The site on Coil containing protein, from Risingsunvirus risingsun, is made almost entirely of β-strands, with hydrophobic, aromatic and acidic side chains mixed together. A binder has to cover the greasy groups while leaving the polar groups and charges with partners of their own. The binder here is a nanobody (VHH). All structures and binding outcomes below are computed, not measured.

Target sequence: MGEKKEFVVQGVHEYQYNGETHCEAVSDDKAKFWSVYRVDHQGLSSALCDCPTREKAEFIATRLNFVKDIREELNAMLAK

Starting nanobody: QVQLQESGGGLVQAGGSLTLSCAVSGLTFSTGSVGWFRQAPGKEREFVAAIELPRNMVYYTDSVKGRFTISRDNAKNTVFLQMNSLKPEDTAVYYCAASRGGYLGYYYKPSVYDYWGQGTQVTVSS

Co-folded model of the target and the binder:
């Protein structure tokens, strides 16, 4: 398993279809908002939050990935 | 215990429309993904469309975008594939597949789907 970021950003376009909201993963130029997703080591994903800019979503994702890395390092030290 | 049953396949002239249905039973289906795949004779099974629950995140392969629409009913137990402007190249057996989770970046891979239907034939004549 290569190094994968657990927290990733995806641009999203939201629209109505037959009275239901649909979302589509899109490039930044078409996105209305950017979602932070948590993706586990098997690829299972869930949306955590929606941001009005990619910059804000990346800020959140970067911090979450950093905290995850620190927690993993600390757990490894404590297991010794 | 989980069963997927496709319906709505058939013979249609080019330019026509069909609606496929995938009924899901035996699972509380509040999160997860349903995908449609198709397989023409002599070809590998290919991704067509998927919908991730609960927010209805939809995905399409490029060759069907703008012509096909994936959706679900409000009871969240049936997924539809509306196929418009059908072409002979769309002729295939169509399978629905389901997984218990979303697979951002992986939705096109058959391996992430745990449950499969038996398929329904779609034939588009010129």

Numbering is sequential along each chain and follows no antibody scheme. In the starting model, CDR2 lies against the target's T21 to E24 stretch and reaches its D50, while CDR3 meets the target's G43 to S45. Framework residues T69 and S71 rest on target Y17. Each step mutates the baseline, meaning the best design so far.

Step 1 combines V58L in CDR2 with Y106M in CDR3. V58 sits against target H22 and E24 and pairs its backbone with C23, while Y106 hydrogen-bonds to target K4 and leans on G43. Basically, the pair pushes predicted binding sharply downward. The variant cannot be placed reliably on the target, so there are no new contacts to read, and neither mutation can be blamed alone.

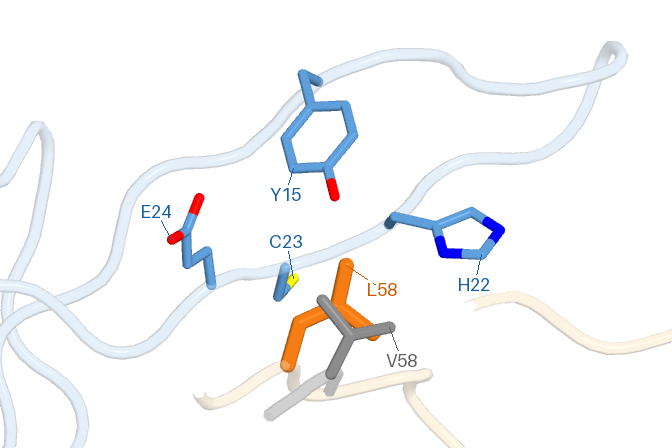
V58L near target Y15, H22, C23 and E24, with the old side chain gray, the new one orange and target residues blue. These views use one predicted model apiece and draw its polar contacts as dashes; the discussion ignores those that don't recur across predictions.

Step 2 makes G102A and Y103L in CDR3. Both original residues hydrogen-bond to target S45 through their backbones, and Y103 also covers target G43 and L44. Computed for these mutations: much weaker binding to the target. No trustworthy arrangement emerges. Alanine may restrict the loop, or leucine may be a poor substitute for the ring, but the effects cannot be separated.

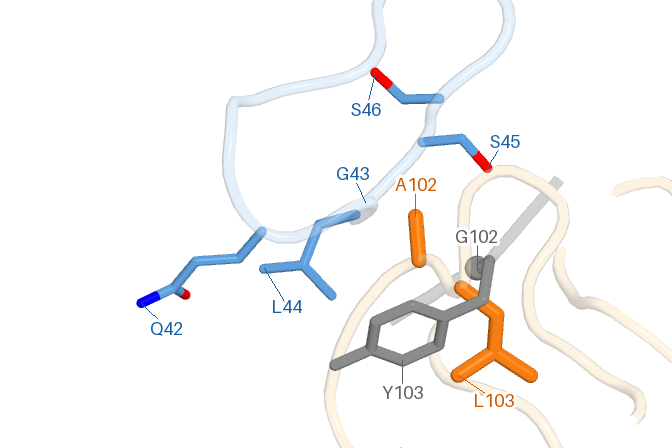
G102A and Y103L, laid onto the earlier design's pose, beside target Q42 to S46.

Step 3 is N56H in CDR2. N56 hydrogen-bonds to the backbone of target T21, lies against H22 and pairs main chains with C23. Carrying N56H, the binder is predicted to bind far worse than the baseline. Its position on the target becomes uncertain. One possibility is that a rigid imidazole can neither copy the amide's hydrogen bond nor bend out of the way.

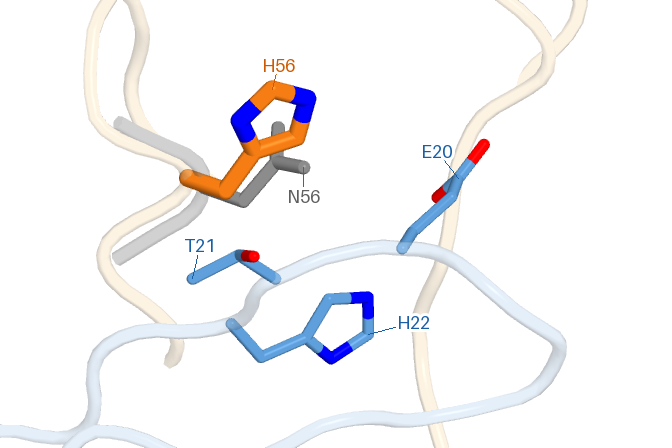
N56H beside target E20, T21 and H22.

Step 4 pairs V58I with G102V, enlarging the valine that touches target H22 and E24 and the glycine that bonds to target S45. What happens to modelled binding is that it goes down, and the starting design remains the baseline. The complex is too uncertain for its contacts to explain the loss.

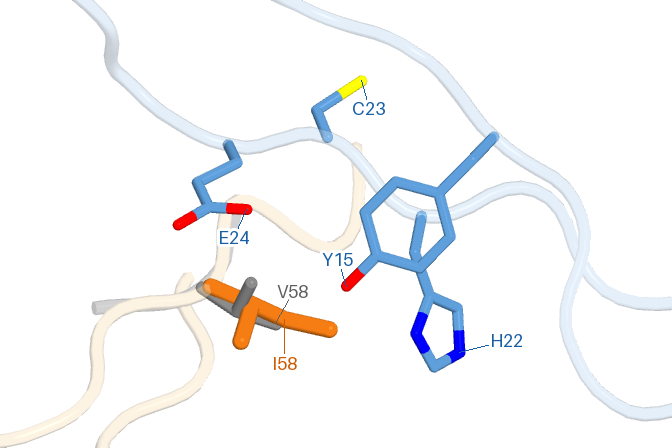
V58I with target Y15, H22, C23 and E24.

Step 5 introduces G102N and Y106D. G102 holds target S45 by its backbone, and Y106 reaches target K4 and G43. Basically, these mutations push predicted binding upward, and both enter the baseline. N102 keeps the bonds to S45, while D106 has no lasting contact. Binder L104 trades target Q10 for V39, and binder Y103 loses its bond to S45. The old tyrosine's contacts appear dispensable here, though the source of the gain is unclear.

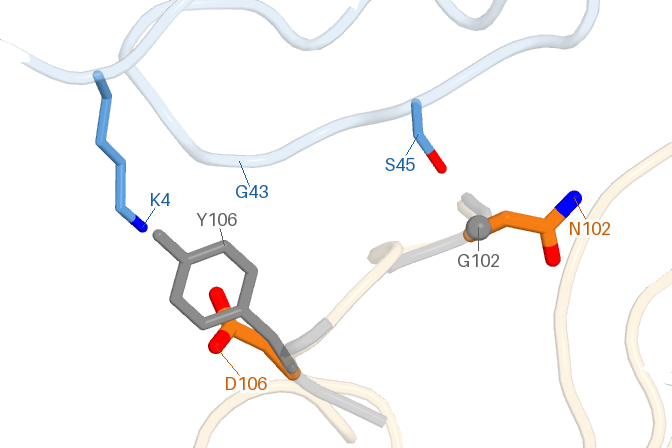
G102N and Y106D with target K4, G43 and S45.

Step 6 makes S33T in CDR1 and E52Q in CDR2, where neither original residue keeps contact with the target. Computed for the pair: tighter binding, so both are carried forward. The new residues also stay off the target, and binder L104 loses target V39. Removing a negative charge might help near an acidic site, but the contacts do not show this, and the threonine could matter as much.

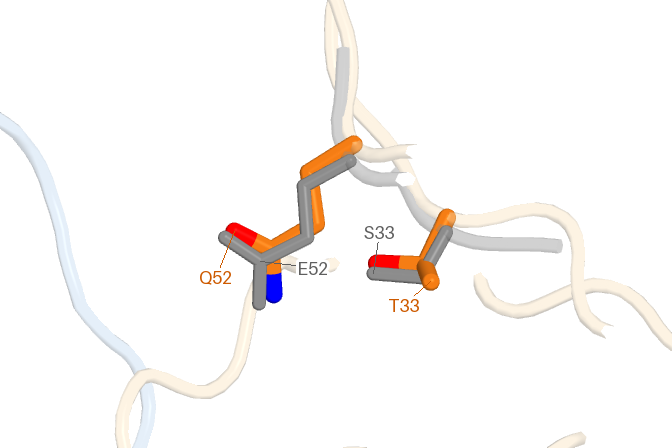
S33T and E52Q, with no target residue close enough to draw.

Step 7 tries V58L with Y59H in CDR2. V58 rests on target H22 and E24, whereas Y59 only grazes target A25. Carrying both, the binder is expected to bind worse than the baseline. L58 retains H22 and the backbone bond to target C23 but loses E24, H59 makes no persistent contact, and binder L104 loses its bond to target S45. Leucine may fit this strand less well than compact valine, although Y59H could contribute.

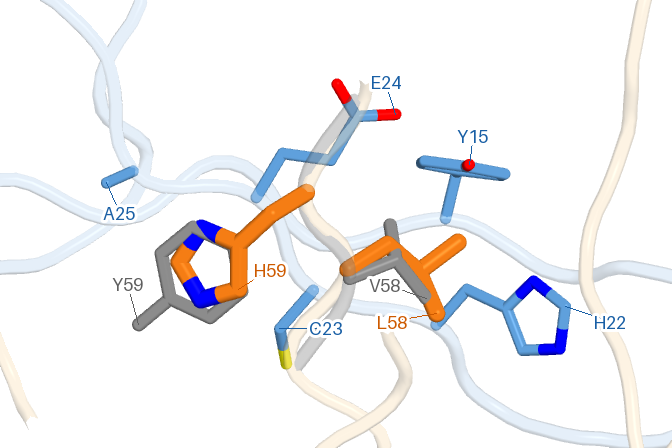
V58L and Y59H near target Y15 and H22 to A25.

Step 8 puts G101Y and N102D into CDR3. G101 just brushes target L44, and the backbone of N102 bonds to target S45. What happens to predicted binding is that it falls steeply. The model settles on no dependable placement. A ring in place of glycine could distort the loop, and a new negative charge could be unwelcome, but neither is tested alone.

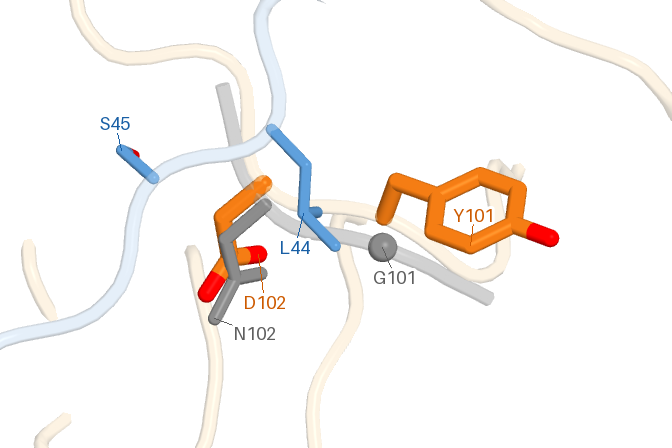
G101Y and N102D beside target L44 and S45.

Step 9 combines N56L and M57L in CDR2. N56 bonds to the backbones of target T21 and C23, and M57 spreads over target V12, C23, E24 and A25. Basically, the two leucines push computed binding far downward, and no reliable complex is left to inspect. Leucine lacks both asparagine's polar amide and methionine's unbranched reach, and either loss might be responsible.

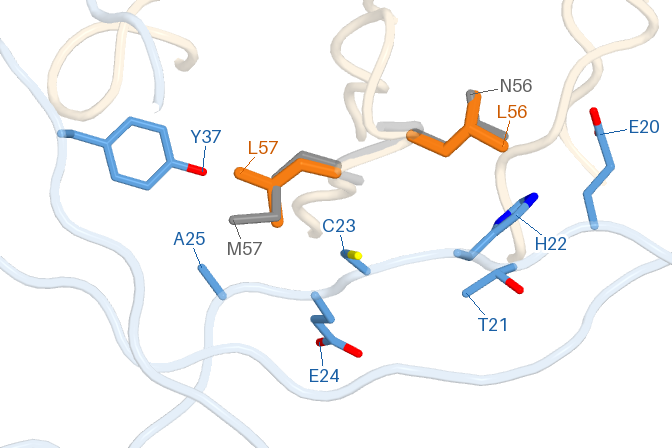
N56L and M57L with target E20 to A25 and Y37.

Step 10 is N102W alone, at the CDR3 position whose backbone holds target S45. Computed for N102W: far weaker binding to the target. The indole lies against target Y37, S45 and A47, and main-chain pairing with S45 survives, but the other hydrogen bond to that serine disappears. The large ring probably disturbs the local geometry at a cost that added packing cannot repay.

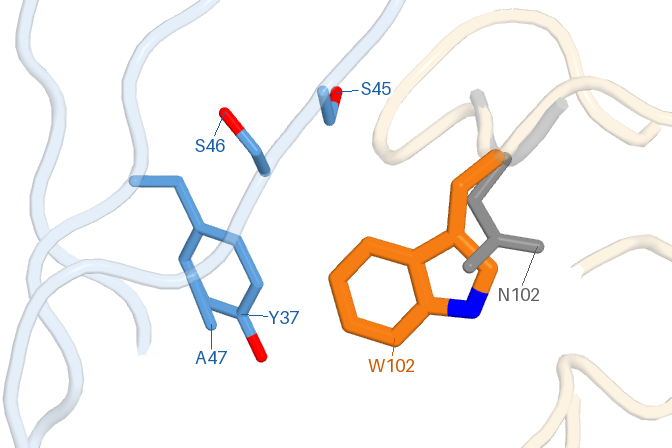
N102W with target Y37, S45, S46 and A47.

Step 11 makes L53F, at a CDR2 residue with no regular target contact. Carrying L53F, the binder is predicted to bind much like the baseline, and the mutation is not kept. Phenylalanine also stays clear of the target, which probably explains why the exchange matters little.

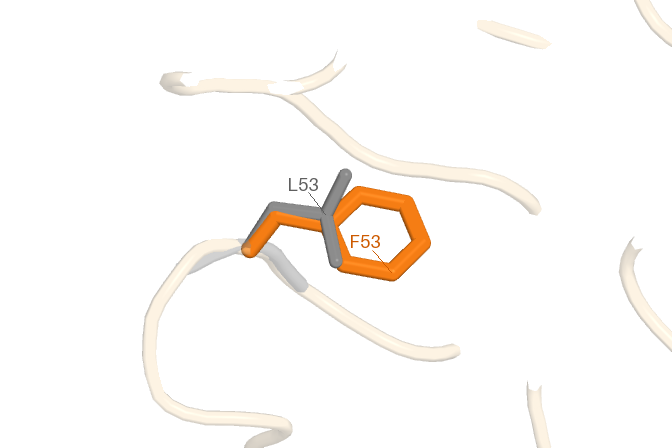
L53F, with no target residue near enough to be shown.

Step 12 is G105Y in CDR3, replacing a glycine that has no sustained contact with the target. What happens to modelled binding with G105Y is that it goes up, and the mutation joins the baseline. Y105 only skims target V8 and V39, while binder R55 gains packing against target A47. Light cover of those valines or a less flexible loop could account for the benefit.

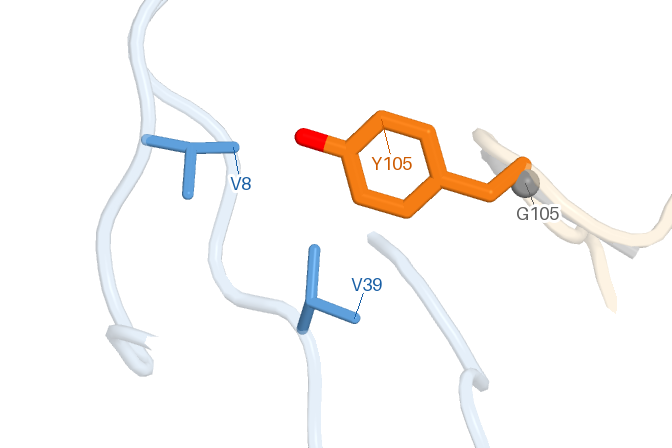
G105Y near target V8 and V39.

Step 13 is M57Y, changing the CDR2 methionine that contacts target V12, C23, E24 and A25. Basically, M57Y pushes predicted binding downward. Tyrosine keeps V12 and C23 and hydrogen-bonds to target Y37, but gives up E24 and A25. Binder R55 also loses its hydrogen bonds to target S35 and Y37 and its contact with A47. The stiff ring seems to gain its bond at the arginine's expense.

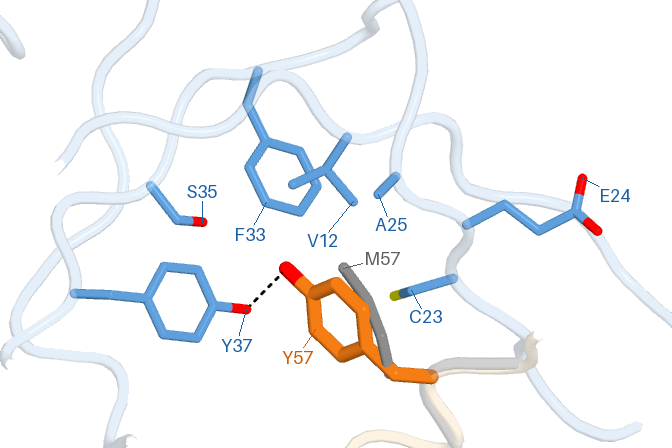
M57Y among target V12, C23, E24, A25, S35 and Y37.

Step 14 exchanges neighbouring CDR3 side chains with Y103L and L104Y. Y103 covers target G43 and L44, and in this baseline L104 touches target Q10 and Y37 and bonds to S45 through its backbone. Computed for the swap: much weaker binding. L103 keeps the same partners, but Y104 lies against target V8, Y37, V39 and S45, and its backbone now pairs with G43. Target H22 loses binder V58 and meets framework S71 and R72, while binder D73 approaches the like charge of target E20. Such distant changes suggest that the whole nanobody shifts into a poorer position.

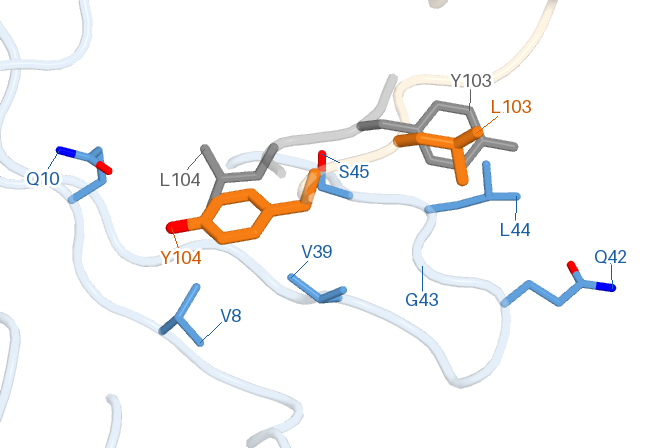
Y103L and L104Y with target V8, Q10, V39 and Q42 to S45.

Step 15 pairs R55G in CDR2 with Y103R in CDR3. R55 forms a salt bridge with target D50, hydrogen-bonds to S35 and Y37 and rests on A47, while Y103 lies over target G43 and L44. Carrying these mutations, the binder is modelled as binding worse than the baseline. R103 preserves the packing and adds a bond to the backbone of target Q42, but G55 scarcely reaches target T21 and C23. Loss of the R55 network is the likelier cause, though it is not isolated.

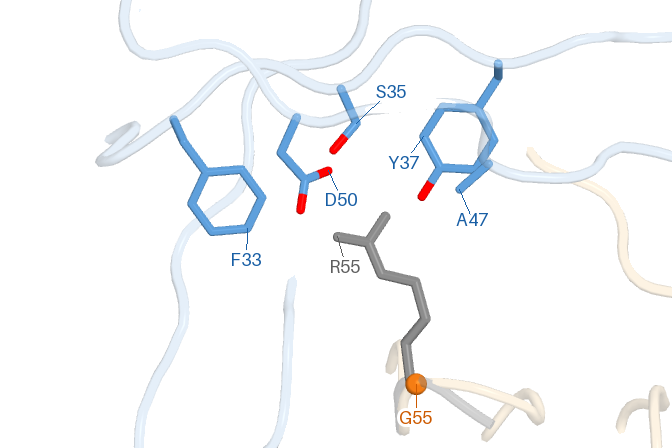
R55G with target F33, S35, Y37, A47 and D50.

Step 16 is N56R, replacing the asparagine that engages target T21, H22 and C23. What happens to predicted binding is that it roughly stays put, so the baseline keeps N56. Arginine loses the T21 bond, holds on to H22 and C23 and forms a salt bridge with target E20. Binder R55 gains target C23 but loses Y37 and A47, and binder M57 loses target V12. Gains and losses plausibly cancel, with the flexible, charged chain finding compensation that histidine may be unable to reach.

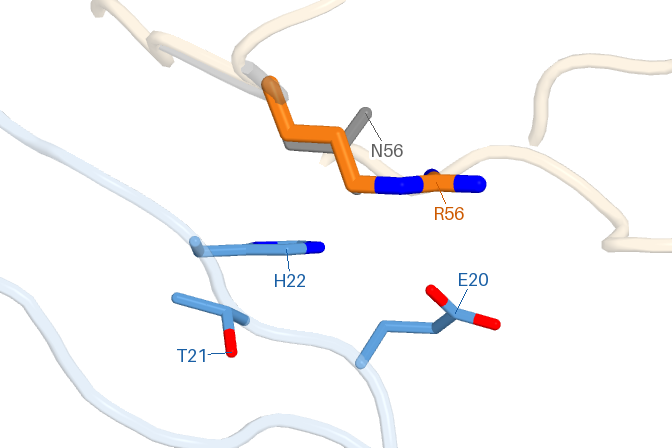
N56R beside target E20, T21 and H22.

Step 17 combines N56D with V58W. Both original residues touch target H22 and pair with the backbone of C23, with N56 also bonding to target T21 and V58 meeting target E24. Basically, the pair pushes expected binding a long way downward. D56 loses the T21 bond and sits near the negative charge of target E20. W58 contacts target Y17 and hydrogen-bonds to H22 but leaves E24. Binder R55 loses target Y37, binder M57 loses target V12, and binder N102 loses a bond to target S45. Charge repulsion and excess bulk may both contribute.

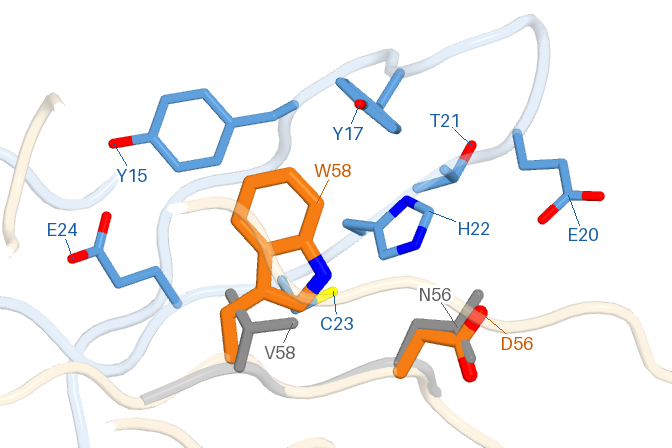
N56D and V58W with target Y15, Y17 and E20 to E24.

The best design overall is the baseline from step 12, carrying S33T, E52Q, G102N, G105Y and Y106D. It is predicted to bind far better than the start, and its interface is modelled with confidence.

Final nanobody: QVQLQESGGGLVQAGGSLTLSCAVSGLTFSTGTVGWFRQAPGKEREFVAAIQLPRNMVYYTDSVKGRFTISRDNAKNTVFLQMNSLKPEDTAVYYCAASRGNYLYDYYKPSVYDYWGQGTQVTVSS

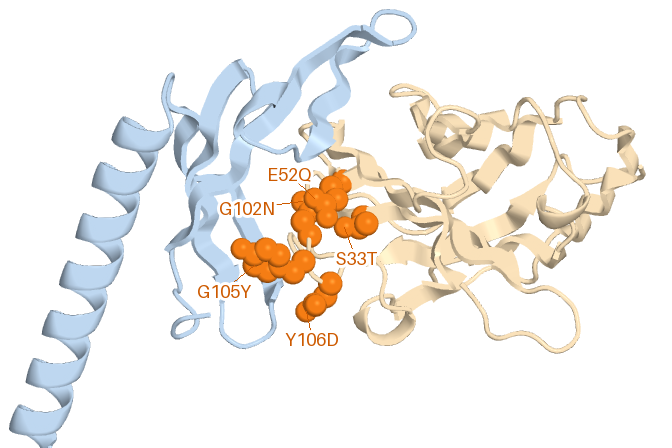
The whole final complex, with the target pale blue, the binder pale orange and side chains that differ from the start as orange spheres.

The predictions favor a binder that pairs its backbone with target C23 through CDR2 and with target S45 through CDR3, with framework T69 and S71 against target Y17. In CDR2, they favor arginine at 55 to engage target D50, S35 and Y37, and asparagine at 56 to bond with target T21, although arginine reaching target E20 does about as well. Flexible methionine at 57 and compact valine at 58 supply the packing along that strand.

In CDR3, the predictions favor a modest, neutral residue such as asparagine at 102, tyrosine at 103 over target G43 and L44, leucine at 104 against target Q10 and Y37, and tyrosine at 105 near target V8 and V39. Only G105Y shows a benefit on its own, since the other retained mutations arrive in pairs.

The clearest things to avoid in the binder are histidine at 56, tyrosine at 57 and tryptophan at 102. Paired mutations also argue, less directly, against enlarging 58, removing R55, putting leucine at 103 or placing aspartate at 56 or 102. On this target, extra contacts from a bulky side chain are not predicted to pay when they disturb the hydrogen bonds already in place.